Student: Which surface of the target does the binder cover? The target is a DUF2605 domain-containing protein from an unclassified Spirulina, possibly just one domain of it, and the binder is a nanobody.

Target: MRSPEPSELVPALLEPLLDDFLYWFGQSIDRLETAPLAFMDAAEQQQLLQSIQTAVQEVRSAKALLQATGVGVAPETLATWHHWVMQGWHVAQQQRSAESASGDDNIQQQ

Starting nanobody: QVQLVETGGGLVQTGGSLRLSCKASGRVSSPGPSGWFRQAPGKERDFVAKISWMRDKTTYADSVKGRFTISRDNASNMVYLLMNNLKPEDTAVYYCAAIALGSDDNGRLTSGEYWGQGTQVTVSS

Modelled complex:
Amino acid sequence: MRSPEPSELVPALLEPLLDDFLYWFGQSIDRLETAPLAFMDAAEQQQLLQSIQTAVQEVRSAKALLQATGVGVAPETLATWHHWVMQGWHVAQQQRSAESASGDDNIQQQ
Amino acid sequence: QVQLVETGGGLVQTGGSLRLSCKASGRVSSPGPSGWFRQAPGKERDFVAKISWMRDKTTYADSVKGRFTISRDNASNMVYLLMNNLKPEDTAVYYCAAIALGSDDNGRLTSGEYWGQGTQVTVSS
């Protein structure tokens, strides 16, 4: 068995990862678009929303290229998308903390 | 550096069960999707099962659906493959693979696809 090259990932697990990014970005976009969040500055909320929307377009393009050519994604790019997922999860956690008096919902973090 | 180690292989009779385990160790910032693959002697490596990152969405090869179950414990960085109703055609070396995000010695974020060394599963009649 041959180990993957450090700069690119093989398609078997990369495409599922790209789909996971799109799923979590969608959850974060829905949250950020629904209403102003009291615990965030409005400009920060808009900037985060825009950053995640841009990442969605990047992931969609990467998925199309992978499907058409088999070309992968650089590790630094994957790490950037991972960062945006974590930022969206952080916002979700802050929102649940603000809602704790009305009943707790557990969501999976990490 | 991320390392994957498989355990749980062995010899089992037709109809039996085994549970494979795959432990990820090293500097893992976040686990990603994981999968199991297998390779019989003289054959190409075949996909067996995969599990998504943090959504627990699973996908199986047709030949193992209903008999095999992939699962994950994120707290321990463990991925499992429960194999029931084993058949002689399941005989192979089983490999786990995962995408993981970590950092190198300079603190740079890196991502890679990592493979274990494999564990032998032999199903006798």

Tutor: It covers a mostly helical face. The target's L9, L13, L14 and L17 form a hydrophobic strip leading toward D20 and the aromatic F21, Y23 and W24, with L78, A79, H82 and W89 on a neighbouring helical stretch. All three nanobody CDR loops take part, along with some framework. Numbering is sequential along each chain, rather than by an antibody scheme. Every structure and binding effect here is computed, with no experimental measurement behind it.

Student: The first trial is R55I, in the binder's CDR2. What happens?

Tutor: Predicted binding is about unchanged, so the starting design remains the running best. Arginine lies against the target's D20 and Y23 and forms a salt bridge with D20. Isoleucine keeps only Y23, and the binder's W53 also loses some contacts. The salt bridge appears dispensable in this design.

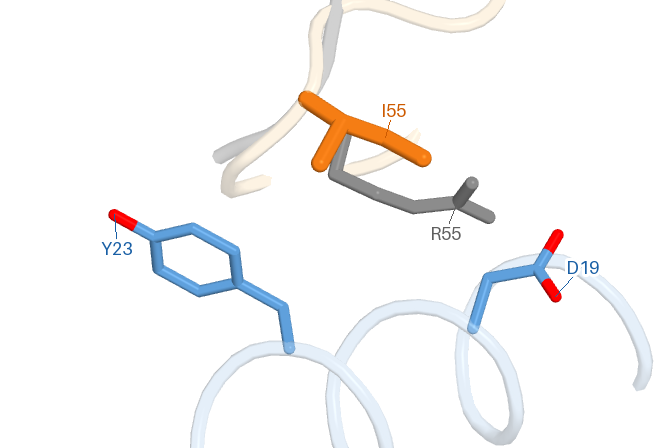
R55I with the old binder laid onto the new pose, showing the old side chain in gray, the new one in orange and target residues D19 and Y23 in blue. The close-ups each come from a single predicted structure, whose polar contacts are dashed; a bond that most other predictions lack is treated as absent in the text.

Student: What about P33L, in CDR1?

Tutor: It comes out behind in the prediction and is dropped. Proline rests on the target's P16 and L17. Leucine seems a reasonable partner for such a nonpolar patch, but the model finds no reliable placement for this variant, so its contacts cannot tell us why.

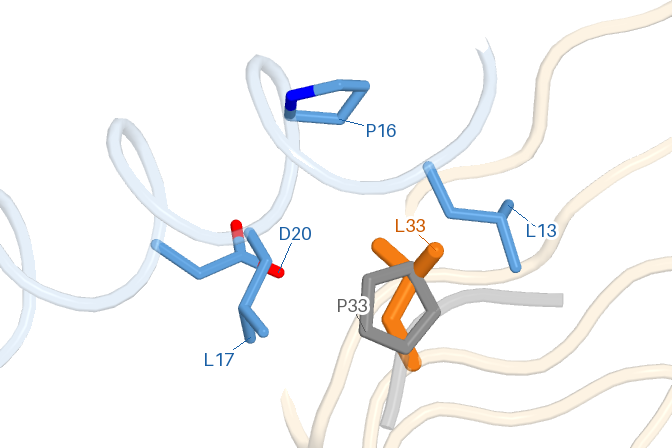
P33L beside target residues L13, P16, L17 and D20.

Student: And E113A, in CDR3?

Tutor: Computed binding goes up, and this becomes the running best. Glutamate sits against the target's L9 and V10, while alanine touches just L9. The binder's S30 also leaves the target's H82. The likely benefit is that a charged group no longer has to give up water to lie beside hydrophobic side chains.

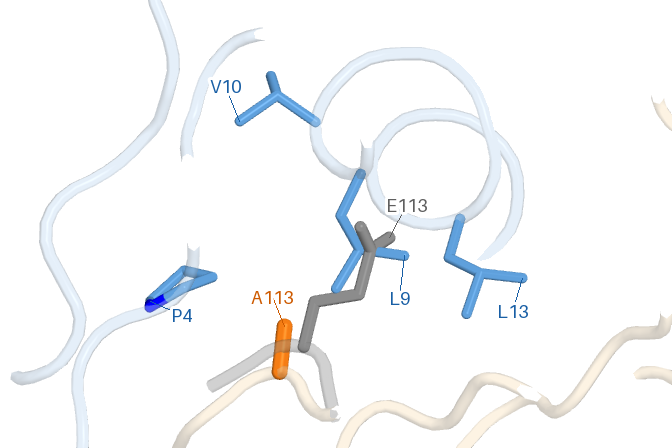
E113A with target residues P4, L9, V10 and L13.

Student: With A113 in place, how does M54L do in CDR2?

Tutor: The variant is less likely to bind, by the model, so methionine stays. In this design it leans on the target's W89, and its flexible, sulfur-containing chain is generally a good match for aromatic rings. The leucine variant's pose is too uncertain to show what changes.

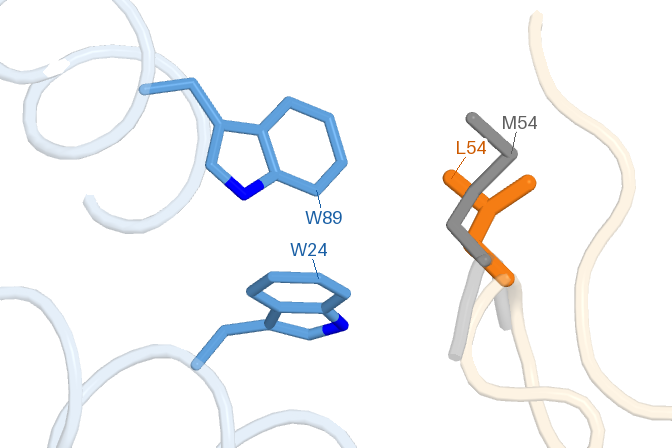
M54L near target residues W24 and W89.

Student: What does G35R do in CDR1?

Tutor: Predicted binding is sharply reduced, and the swap is discarded. Glycine only grazes the target's L13. There is no trustworthy pose with arginine, but a long, charged side chain plausibly finds neither room nor a polar partner at the leucine strip.

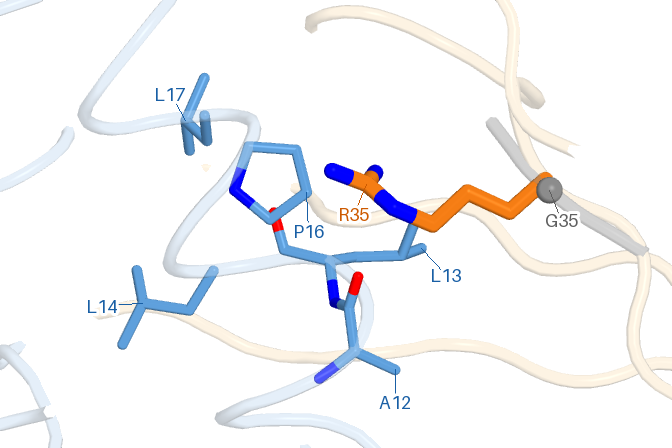
G35R laid onto the earlier design's pose, with target residues A12, L13, L14, P16 and L17.

Student: How about A113I in CDR3?

Tutor: Computed binding goes down, so alanine is retained. Alanine touches the target's L9, whereas the isoleucine variant cannot be placed with confidence. Since alanine outperforms both glutamate and isoleucine, I infer that small size matters here and that being nonpolar is not enough.

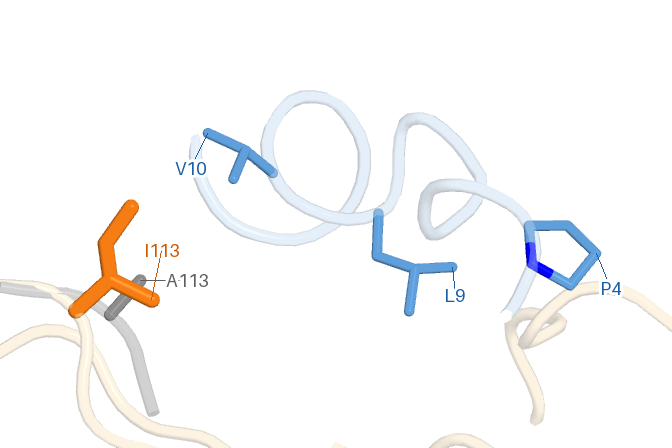
A113I with target residues P4, L9 and V10.

Student: What happens with P33I in CDR1?

Tutor: It comes out far ahead in the prediction, making P33I/E113A the running best. Proline touches only the target's L17 in the preceding design, while isoleucine spans L13, P16 and L17. The binder's F37 also reaches L13, and CDR2 rearranges: S52 gains a hydrogen bond to the target's D20 and M54 moves against it, as W53 lets go of D20 and F21.

Isoleucine branches closer to the backbone than leucine does, which may fit this strip better. However, P33L was tested without A113, so that comparison is imperfect.

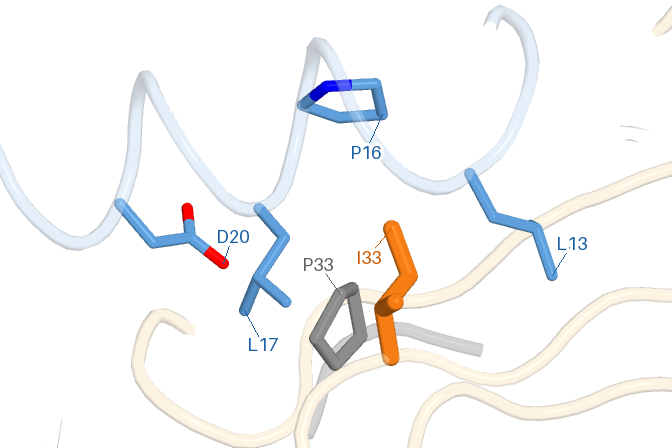
P33I against target residues L13, P16, L17 and D20.

Student: And S111V, in CDR3?

Tutor: It is predicted to destabilize the complex greatly and is not kept. In the running best, serine hydrogen-bonds to the backbone of the target's P75. Valine touches P75, L78 and A79 but has no hydroxyl to make that bond, and the binder's L101 loses the target's L17 and F21. The new nonpolar contact seems a poor trade.

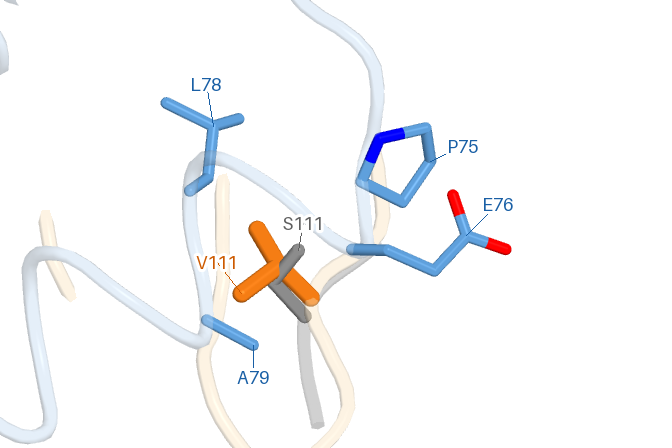
S111V with target residues P75, E76, L78 and A79.

Student: How does M54V fare in CDR2?

Tutor: It falls far behind in the prediction, so M54 remains. Methionine now nestles among the target's D20, F21, W24 and W89, with a hydrogen bond to W24 involving the backbone. Valine still touches both tryptophans but loses the rest, and the binder's L101 again parts from L17 and F21. Valine is probably too short to fill this aromatic site.

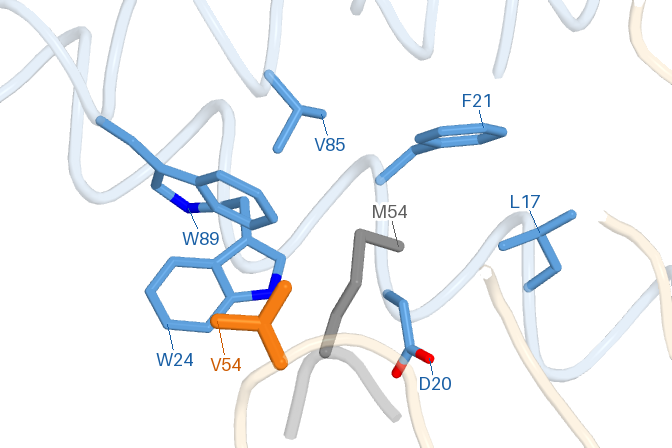
M54V among target residues L17, D20, F21, W24, V85 and W89.

Student: What about S34A in CDR1?

Tutor: Computed binding holds about level, and the running best stands. Serine and alanine both merely brush the target's L13, so the hydroxyl seems to matter little. Contacts shift elsewhere without a net benefit: the binder's M54 gains the target's V85, for example, while its K50 loses a hydrogen bond to the A12 backbone.

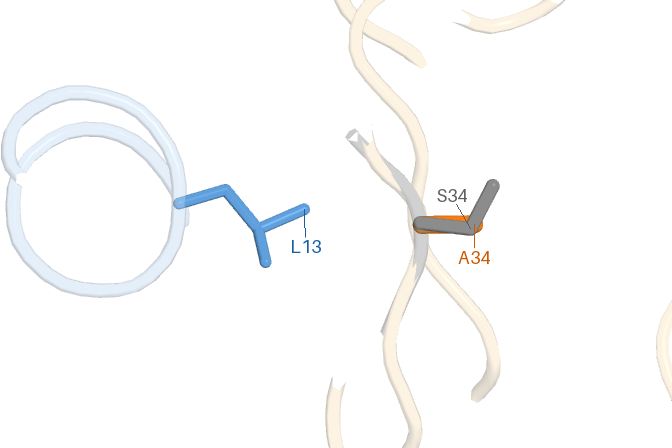
S34A next to target residue L13.

Student: What does S111I do in CDR3?

Tutor: The variant is much less likely to bind, by the model, and is set aside. Isoleucine meets the target's L78 but gives up serine's bond to the P75 backbone. The binder's L101 loses L17 and F21, as it does with valine, and its L109 loses H83. Serine may help hold the whole loop against the target.

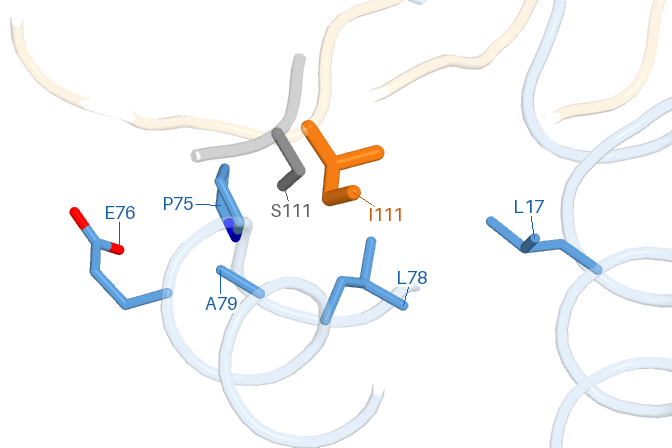
S111I with target residues L17, P75, E76, L78 and A79.

Student: And L101R, also in CDR3?

Tutor: Predicted binding is greatly reduced, so it is not carried forward. Leucine sits between the target's L17, F21 and H82. Arginine keeps H82 and reaches M86 but abandons L17 and F21, and the binder's S111 loses its hydrogen bond. The charge probably steers the side chain out of a largely nonpolar pocket.

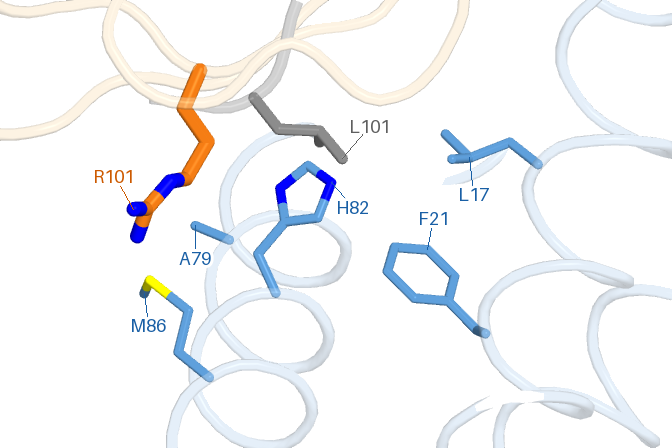
L101R with target residues L17, F21, A79, H82 and M86.

Student: What happens with L101F?

Tutor: It is predicted to stabilize the complex, and P33I/L101F/E113A becomes the running best. Phenylalanine keeps leucine's contacts with the target's L17, F21 and H82 and adds L78 and A79. Its broad ring likely fills the space between the helices more fully. The binder's framework may contribute too: R45 and Y95 reach the target's P4, and R45 forms a salt bridge with E8. Meanwhile, the binder's M54 loses some contact with W24.

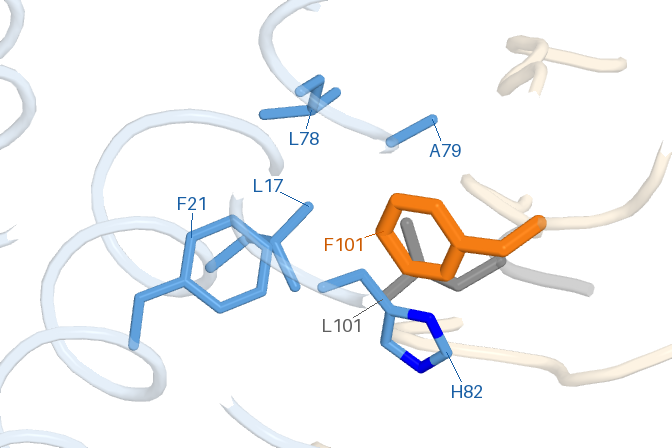
L101F among target residues L17, F21, L78, A79 and H82.

Student: With F101 present, how does S111V do?

Tutor: Computed binding goes down, though less steeply than before, and serine stays. Valine touches the target's P75 and L78 at the cost of the bond to the P75 backbone. The binder's F101 loses L78 and A79, and its L109 loses H83, again suggesting that the swap disturbs the rest of CDR3.

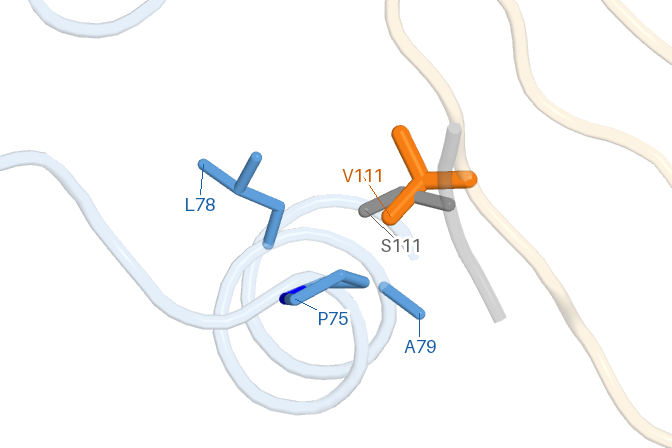
S111V beside target residues P75, L78 and A79.

Student: And S111M?

Tutor: That comes out behind in the prediction and is dropped. Methionine lies against the target's P75 and L78 but cannot replace serine's hydrogen bond, and the binder's F37 loses the target's L9. Methionine is unbranched, so branching alone is unlikely to explain the results with valine and isoleucine.

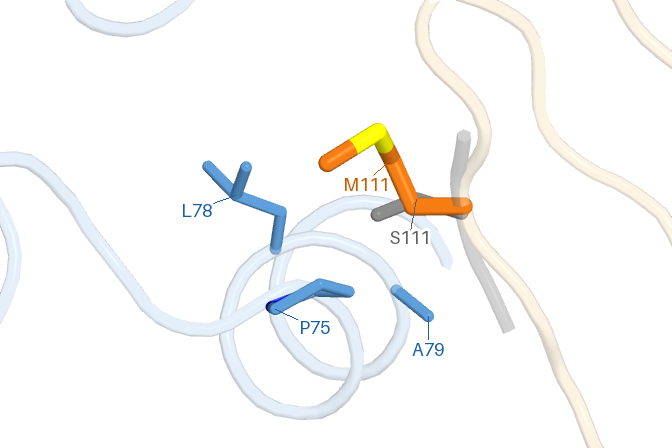
S111M with target residues P75, L78 and A79.

Student: How does R55K fare in CDR2?

Tutor: Predicted binding is reduced, so arginine is kept. It lies along the target's D20, Y23 and W24 and forms the salt bridge with D20. Lysine carries the same charge, yet loses that bridge and only skims the target's Y23, W24 and Q110. Isoleucine was tolerated without the bridge in the starting design, so firm contact with Y23 may matter as well, or this position may count for more in the present design.

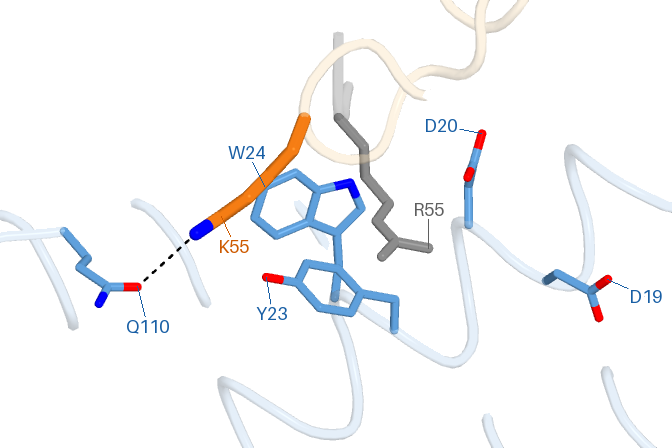
R55K with target residues D19, D20, Y23, W24 and Q110.

Student: What about S111N in CDR3?

Tutor: It is predicted to destabilize the complex, leaving the running best as it is. Asparagine can form hydrogen bonds, but it neither takes over serine's bond to the target's P75 nor makes any lasting contact of its own. The binder's F101 loses A79 and its L109 loses H83. Polarity alone seems insufficient, and serine's short reach probably matters.

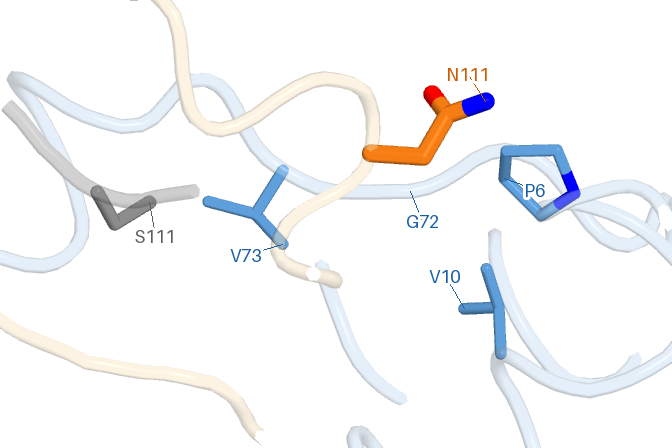
S111N with the old binder laid onto the new pose, showing target residues P6, V10, G72 and V73.

Student: And M54L on the current design?

Tutor: Predicted binding is essentially unchanged, so methionine is retained. Leucine reproduces its contacts with the target's D20, F21 and W89, along with the hydrogen bond to W24. The same swap was unfavorable before I33 and F101 arrived, so its effect appears to depend on the surrounding interface.

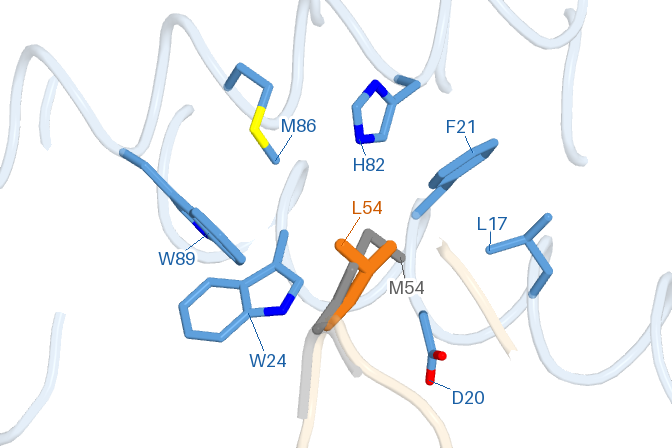
M54L among target residues L17, D20, F21, W24, H82, M86 and W89.

Student: Which design is best overall?

Tutor: P33I/L101F/E113A, which comes out far ahead of the start in the prediction, with a confidently modelled interface.

Final nanobody: QVQLVETGGGLVQTGGSLRLSCKASGRVSSPGISGWFRQAPGKERDFVAKISWMRDKTTYADSVKGRFTISRDNASNMVYLLMNNLKPEDTAVYYCAAIAFGSDDNGRLTSGAYWGQGTQVTVSS

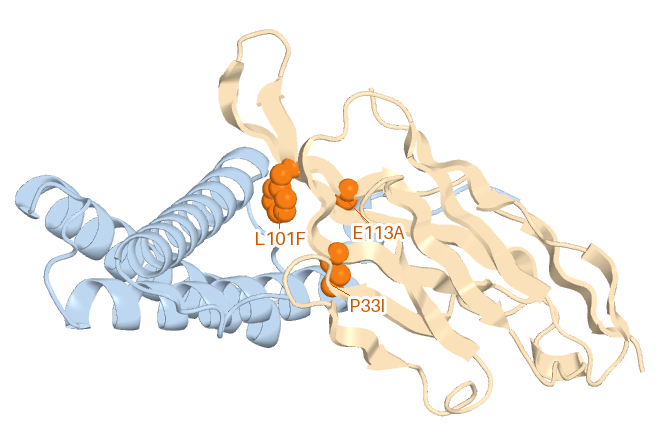
The whole final complex, with the target in pale blue, the binder in pale orange and the side chains that differ from the start as orange spheres.

Student: So what does this target want from a binder?

Tutor: The predictions favor well-fitted nonpolar side chains along its leucine strip and between its helices. That means isoleucine at binder position 33, across the target's L13, P16 and L17, and phenylalanine at 101, between L17, F21, L78, A79 and H82. Position 113 does best with a small alanine. Position 54 suits methionine against the target's aromatic residues, with leucine comparable in the final design. The binder's F37, I99 and W115 also cover the strip, though no trial tests them.

Among polar residues, the predictions favor serine at 111, bonded to the target's P75 backbone, and arginine over lysine at 55, beside D20 and Y23. They argue against arginine at 35 or 101, glutamate or isoleucine at 113, valine at 54, leucine at 33 in the one design tested, and every larger replacement tried for S111.